The target is a secreted protein from Nonomuraea.

Target sequence: MQTTWRRIQAGAAAVGAAAAITFGVPAEAQAAVGWLHFSGHDSVLDPPKGCHRMWAPEMTVVNNTDATVSFYGDVECFTNATAIIHSGKQGPVRKLTQSYLVWR

Starting minibinder sequence: SFEEIIRHMREVMEAYHEFKENPGDLELARSVYEELLSLLAEAREVYDRAKKEAAEKGLEEYDEVLAELAAKIDNLEDKAEEVRAAIEALQ

Folding the sequences together gives this model.
């Protein structure tokens, strides 16, 4: 009972996490709540956490979600972020975007 | 060691991309899973060291860098779970 549980809080969390996983109910899809707007591209409602691919030259982003979003020139959210737009903020992304990461 | 982690991340994600193109290849999936776990161990160690240094020295400028690194670790964990689930489905 060690591998997965080391990633979860040791006490009650280990039991709770195991119960959520073992029933096959997806761990509640971790999604931001609200709208993510990109100039020149379709907006995204309640974007899931994690890395998303897109193709956007320079754009303005409006982050009306409850999560921070960061933008990347590579397709897997690996390199240094070219912009970080916090919850409730907006700003330019002045370099080509090939992926963005929705934070927890 | 920062350049080494970035190089390692790039290599692992190239392997992950190959897995995504060949999702039925069990040997590839297992190899990619092991590499993702190795990379996660390295990233967590860097995070823990940086967090300890920031706390000891009161370095508030570390806060955003640490938050971004944590977000990247979360992303890698999600990919590792995806590959693990694929292995389980193939076996």
């Amino acid at each position: 009972m060690q591998t997965t549980w080391r990633r979860i809080q040791a006490g009650a969390a280990a039991v709770g996490a195991a119960a959520a996983i073992t029933f096959g109910v997806p761990a509640e899809a971790q999604a931001a709540v609200g709208w993510l707007h990109f100039s020149g591209h379709d907006s995204v409602l309640d974007p899931p956490k994690g890395c998303h691919r897109m193709w956007a030259p320079e754009m303005t982003v409006v982050n009306n979600t409850d999560a921070t979003v960061s933008f990347y020139g590579d397709v897997e959210c690996f390199t240094n972020a070219t912009a970080i737009i916090h919850s409730g903020k907006q700003g330019p992304v002045r370099k080509l975007t090939q992926s963005y990461l929705v934070w927890r | 060691s920062f350049e080494e982690i970035i190089r390692h991340m790039r290599e692992v994600m190239e392997a992950y991309h190959e897995f995504k193109e060949n999702p039925g290849d069990l040997e590839l999936a297992r190899s990619v899973y092991e590499e993702l776990l190795s990379l996660l161990a390295e990233a967590r160690e860097v995070y823990d060291r940086a967090k300890k240094e920031a706390a000891e020295k009161g370095l508030e400028e570390y806060d955003e860098v640490l938050a971004e690194l944590a977000a990247k670790i979360d992303n890698l964990e999600d990919k590792a779970e995806e590959v693990r689930a694929a292995i389980e489905a193939l076996q």

Everything said here about structures and binding is computed, not measured.

The first variant carries Tyr16Phe and Ala67Gly. Binder Tyr16 only grazes the target's Glu76, while Ala67 rests against its Trp103. With these mutations, predicted binding gets better, and the variant becomes the running best. The binder shifts, Phe16 packs against target Glu76 and Phe78, and Gly67 keeps little contact with Trp103. Losing the hydroxyl may help the ring settle beside Phe78, though neither mutation is tested alone.

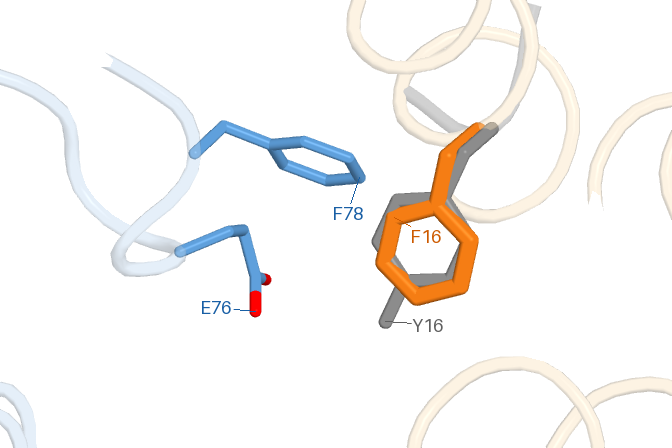
Tyr16Phe beside target Glu76 and Phe78, with the old side chain gray, the new one orange and target residues blue. In every panel, a dashed line is a polar contact in that particular model; the text goes by what most predictions agree on, which may be fewer bonds.

Next come Phe16Gly, Glu64Ile and Leu76Phe. Binder Phe16 and Leu76 both touch target Phe78, and Glu64 lies against Ile84 and hydrogen-bonds to His86. By the model's reckoning, this variant is a far weaker binder than the running best. No reliable placement emerges. Removing a ring, losing a hydrogen bond and crowding Phe78 could each contribute.

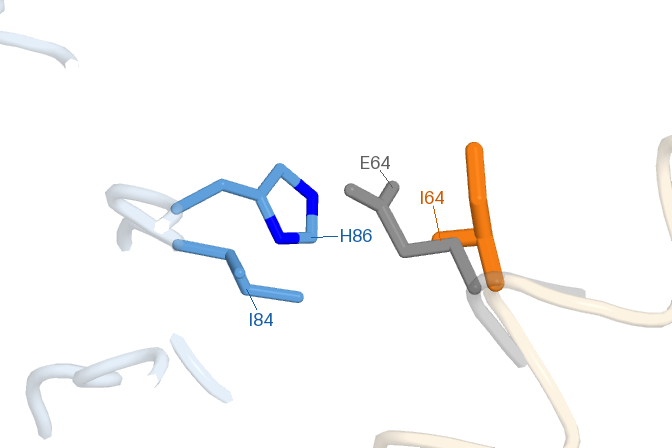
Glu64Ile with target Ile84 and His86.

Tyr47Ile alters a second-helix residue with no stable target contact, and Glu64Asp shortens the side chain that reaches target Ile84 and His86. The pair is predicted to bind more loosely than the running best. Asp64 keeps the His86 hydrogen bond but loses the packing, and a shift leaves binder Asp78 near the like-charged target Glu28. Glutamate's extra reach may matter here.

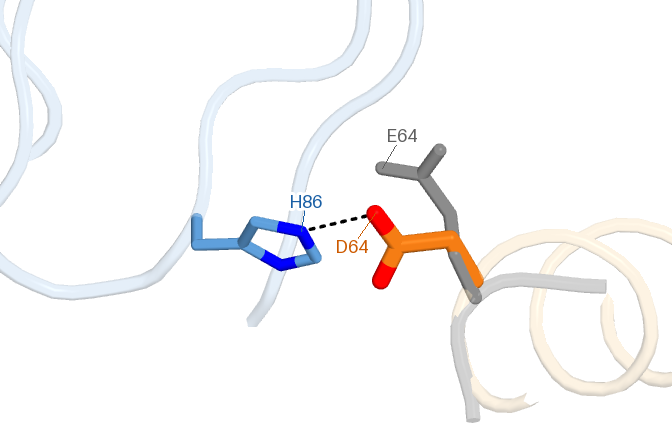
Glu64Asp with target His86.

Met9Arg replaces a residue that brushes target Phe78, and Asp74Glu lengthens one lying against target Arg104. After these mutations, the binder is expected to show a large loss in affinity relative to the running best. The model cannot place it with confidence. Since Glu74 keeps its charge, arginine beside the hydrophobic Phe78 is a plausible, unproven culprit.

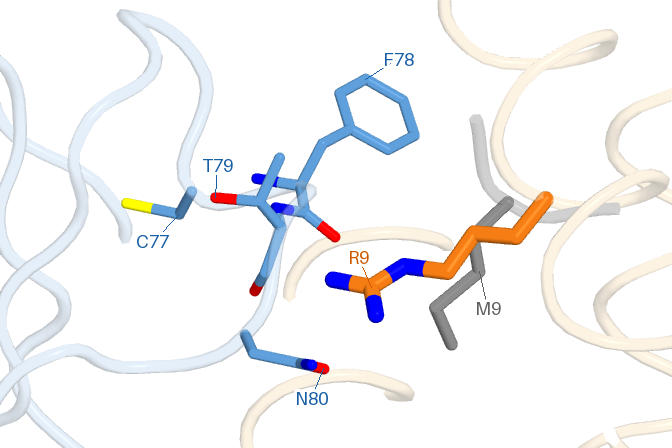
Met9Arg near target Cys77, Phe78, Thr79 and Asn80.

Tyr47Leu, away from the target, comes with Lys72Gln and Lys79Glu. Binder Lys72 hydrogen-bonds to the target backbone from Cys77 to Thr79, while Lys79 touches Phe78 and forms a salt bridge with Glu76. Against the running best, this variant loses heavily on predicted affinity. Its position is unresolved, but turning a salt bridge into two facing negative charges is a likely cost.

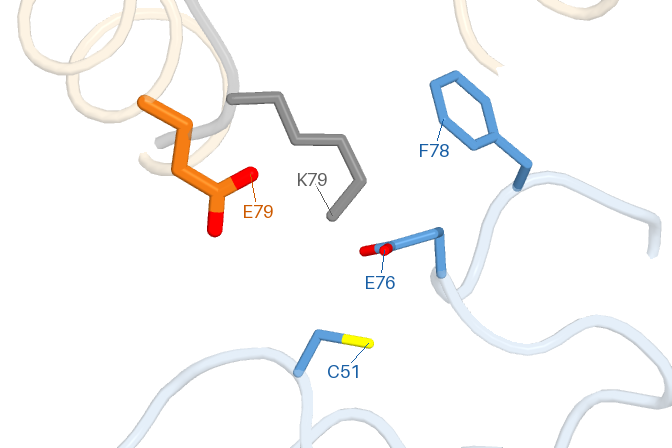
Lys79Glu with target Cys51, Glu76 and Phe78.

Phe16Ile and Lys79Val change two binder residues that pack against target Glu76 and Phe78. When it comes to this pair, modelled binding gets worse. The binder moves, both new side chains meet target Phe23, and Ile16 still touches Phe78. The new hydrophobic contacts apparently do not repay the loss of the ring and the Glu76 salt bridge.

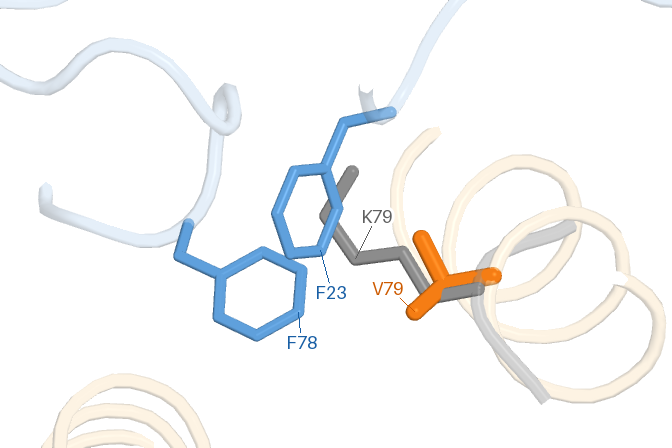
Lys79Val with target Phe23 and Phe78.

Glu68Ile and Asp74Ile replace two acids on the third helix. Glu68 touches target Trp103 and hydrogen-bonds to the Ala81 backbone, and Asp74 sits against Arg104. The model rates this variant a much weaker binder than the running best and finds no dependable pose. Taking an acid away from Arg104 may hurt, though the two effects cannot be separated.

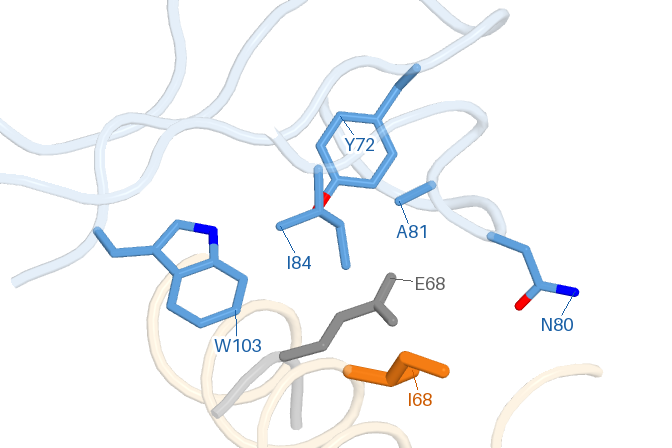
Glu68Ile among target Tyr72, Asn80, Ala81, Ile84 and Trp103.

Glu64Ser shortens the partner of target Ile84 and His86. Alongside it, Asn75Ala removes an amide that hydrogen-bonds to the target backbone at Glu76 and Cys77 and touches Leu101. This binder is predicted to hold the target far more loosely than the running best. It has no settled placement, perhaps because two polar anchors are disturbed at once.

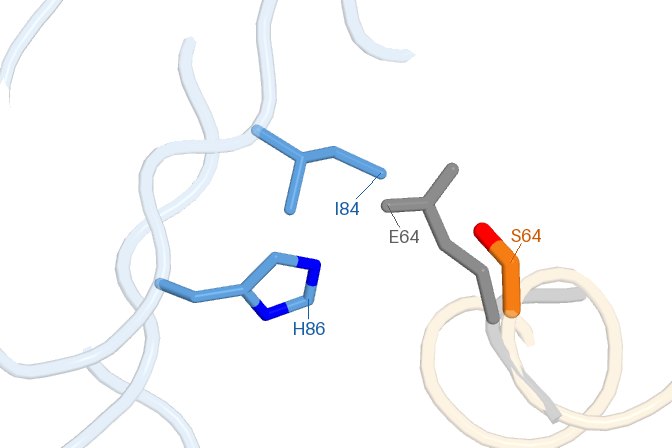
Glu64Ser with target Ile84 and His86.

Glu68Thr changes the residue touching target Ala81 and Trp103, while Asn75Leu swaps the amide that binds the Glu76 and Cys77 backbone for a similarly sized hydrocarbon. After these mutations, computed affinity falls far below the running best. No trustworthy complex results. Leucine, like alanine, cannot hydrogen-bond through its side chain, suggesting that position 75 needs more than bulk.

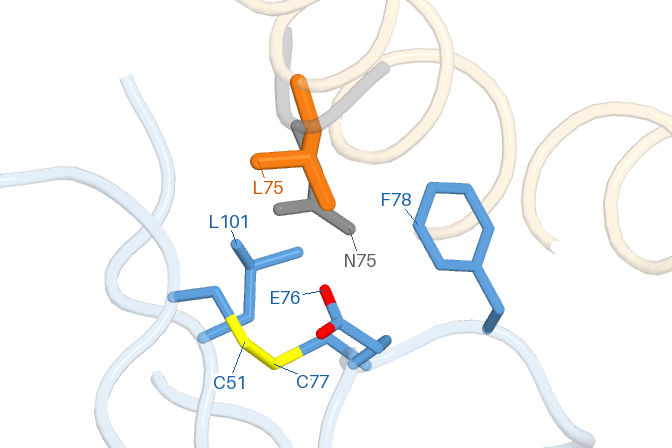
Asn75Leu with target Cys51, Glu76, Cys77, Phe78 and Leu101.

Tyr47Phe and Lys51Leu alter binder residues without lasting target contacts, and Ala71Ser adds a hydroxyl to one resting on target Trp103. Against the running best, the variant loses badly on modelled affinity. Its docking is uncertain. A polar group may sit poorly on the indole, or the other mutations may disturb the binder's own helices.

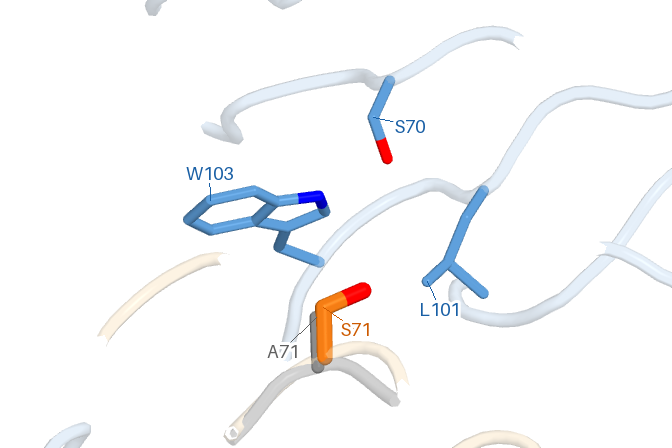
Ala71Ser with target Ser70, Leu101 and Trp103.

Met9Phe enlarges the residue skimming target Phe78, Ala71Ile enlarges the one on Trp103, and Glu77Ala trims one with no regular target contact. With this trio, predicted binding gets much worse. The model offers no firm pose. Together with the serine variant, this hints that position 71 suits a small nonpolar side chain, although neither test isolates it.

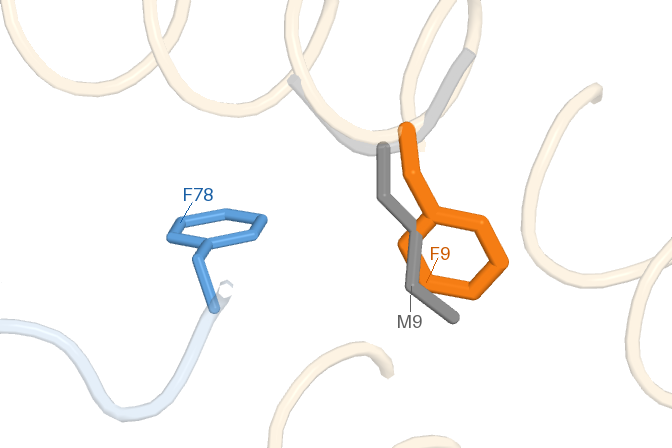
Met9Phe beside target Phe78.

Val12Ile, Met13Tyr and Lys72Gln follow. Binder Val12 has no consistent target contact, Met13 touches target Asp74 and Phe78, and Lys72 bonds to the backbone from Cys77 to Thr79. By the model's reckoning, this is a stronger binder than the running best, which it replaces. In a shifted pose, Tyr13 adds contact with target Glu76, Ile12 grazes Phe78, and Met9 packs against that ring. Gln72 hydrogen-bonds to target Tyr72 and the Cys77 backbone. Fuller packing around Phe78 may explain the gain, and glutamine's fit here points to the other mutations in the earlier Lys72Gln variant.

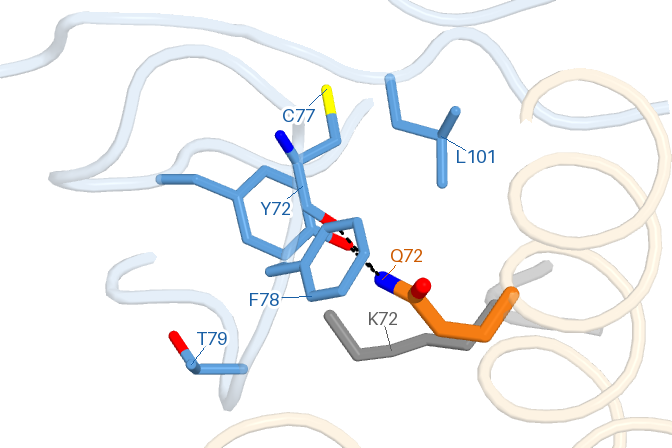
Lys72Gln with target Tyr72, Cys77, Phe78, Thr79 and Leu101.

Glu77Arg and Glu82Pro change third-helix residues that make no sustained contact with the target. The variant is predicted to bind far more loosely than the running best. It cannot be placed reliably, and contacts do not explain why. Proline may break the helix that carries most of the interface.

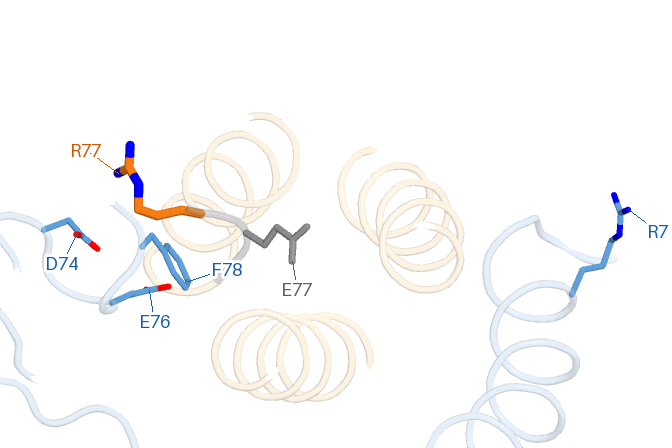
Glu77Arg with target Arg7, Asp74, Glu76 and Phe78.

Ile12Tyr enlarges a residue just reaching target Phe78, and Glu82Arg reverses a charge outside the interface. After these mutations, the binder is expected to lose much affinity relative to the running best. No convincing pose appears. Tyrosine might be too bulky between the binder's helices, but the contacts leave the cause open.

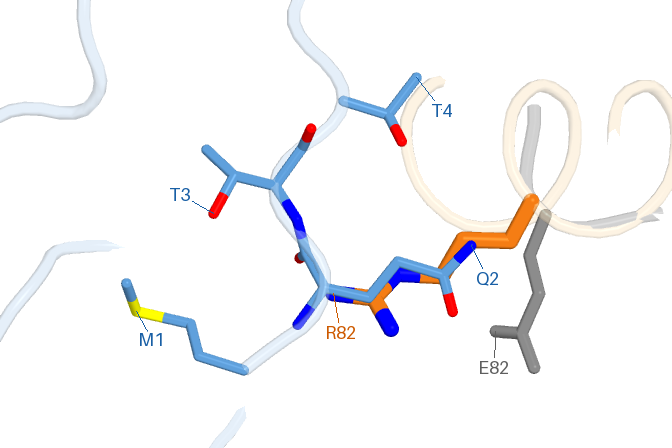
Glu82Arg with target Met1, Gln2, Thr3 and Thr4.

Ile6Leu reshapes a residue lying against target Asn80, and is paired with Glu77Arg at a position without steady contact. Against the running best, this variant loses by a wide margin on predicted affinity. Its placement is unclear. Both Glu77Arg variants fare poorly, which casts suspicion on the charge reversal without isolating it.

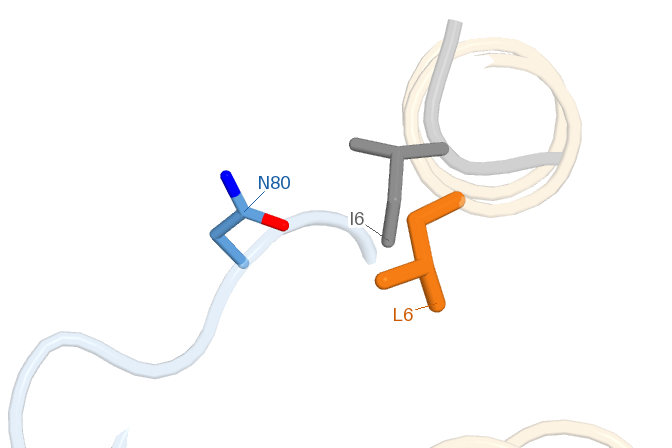
Ile6Leu beside target Asn80.

Val32Asn changes a second-helix residue clear of the target, and Glu68Val replaces the acid lying on target Trp103. With this pair, predicted binding gets better, and both mutations are kept. The binder adopts a different pose, in which Val68 packs against Ile84 as well as Trp103, while Asn32 stays out of contact. Valine plausibly suits this hydrophobic patch. The similar Ile68 and Thr68 fared poorly, but on an earlier design and alongside mutations at positions 74 or 75.

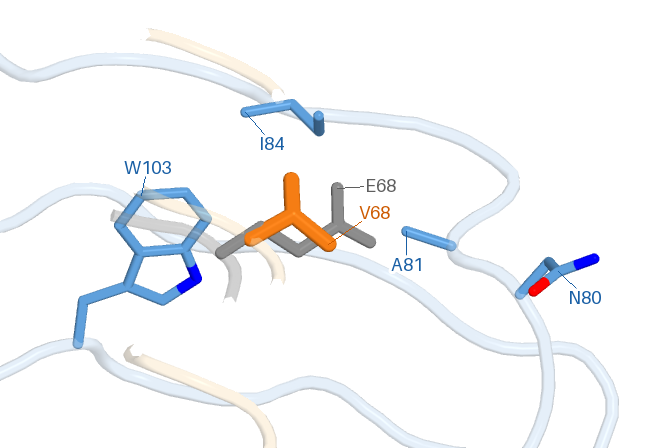
Glu68Val with target Asn80, Ala81, Ile84 and Trp103.

This variant is the best overall, with a confidently modelled interface and predicted binding far better than the starting design's. It carries Val12Ile, Met13Tyr, Tyr16Phe, Val32Asn, Ala67Gly, Glu68Val and Lys72Gln.

Final sequence: SFEEIIRHMREIYEAFHEFKENPGDLELARSNYEELLSLLAEAREVYDRAKKEAAEKGLEEYDEVLGVLAAQIDNLEDKAEEVRAAIEALQ

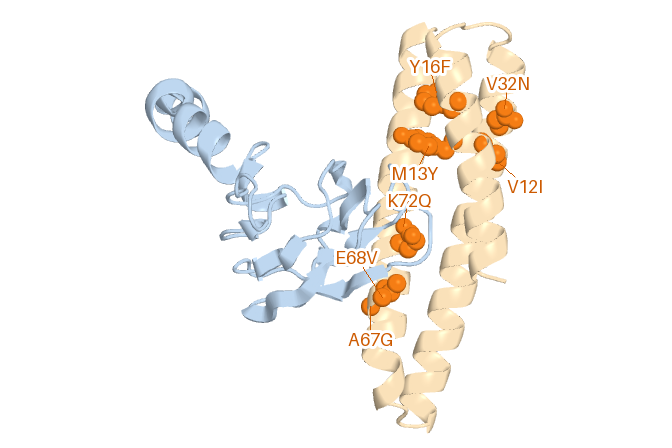
The final complex, with the target pale blue, the binder pale orange and side chains that differ from the start as orange spheres.

The predictions favor a binder that covers two hydrophobic patches on the target. Phe78 is surrounded by binder Ile6, Arg10, Tyr13, Leu76 and Lys79, which offer a ring or aliphatic carbons. Trp103 takes the compact, nonpolar Val68 and Ala71, with Val68 also reaching Ile84.

Between the patches, the models favor amides at binder positions 72 and 75 to hydrogen-bond with the target backbone around Cys77. They also retain Lys79 opposite target Glu76, Asp74 and Asp78 beside Arg104, and a full-length Glu64 reaching Ile84 and His86.

The warnings all come from combined mutations, so each is tentative. The predictions disfavor removing the Asn75 amide or the Lys79 charge, shortening Glu64, making position 71 larger or polar, placing arginine at 77, and putting proline in the third helix.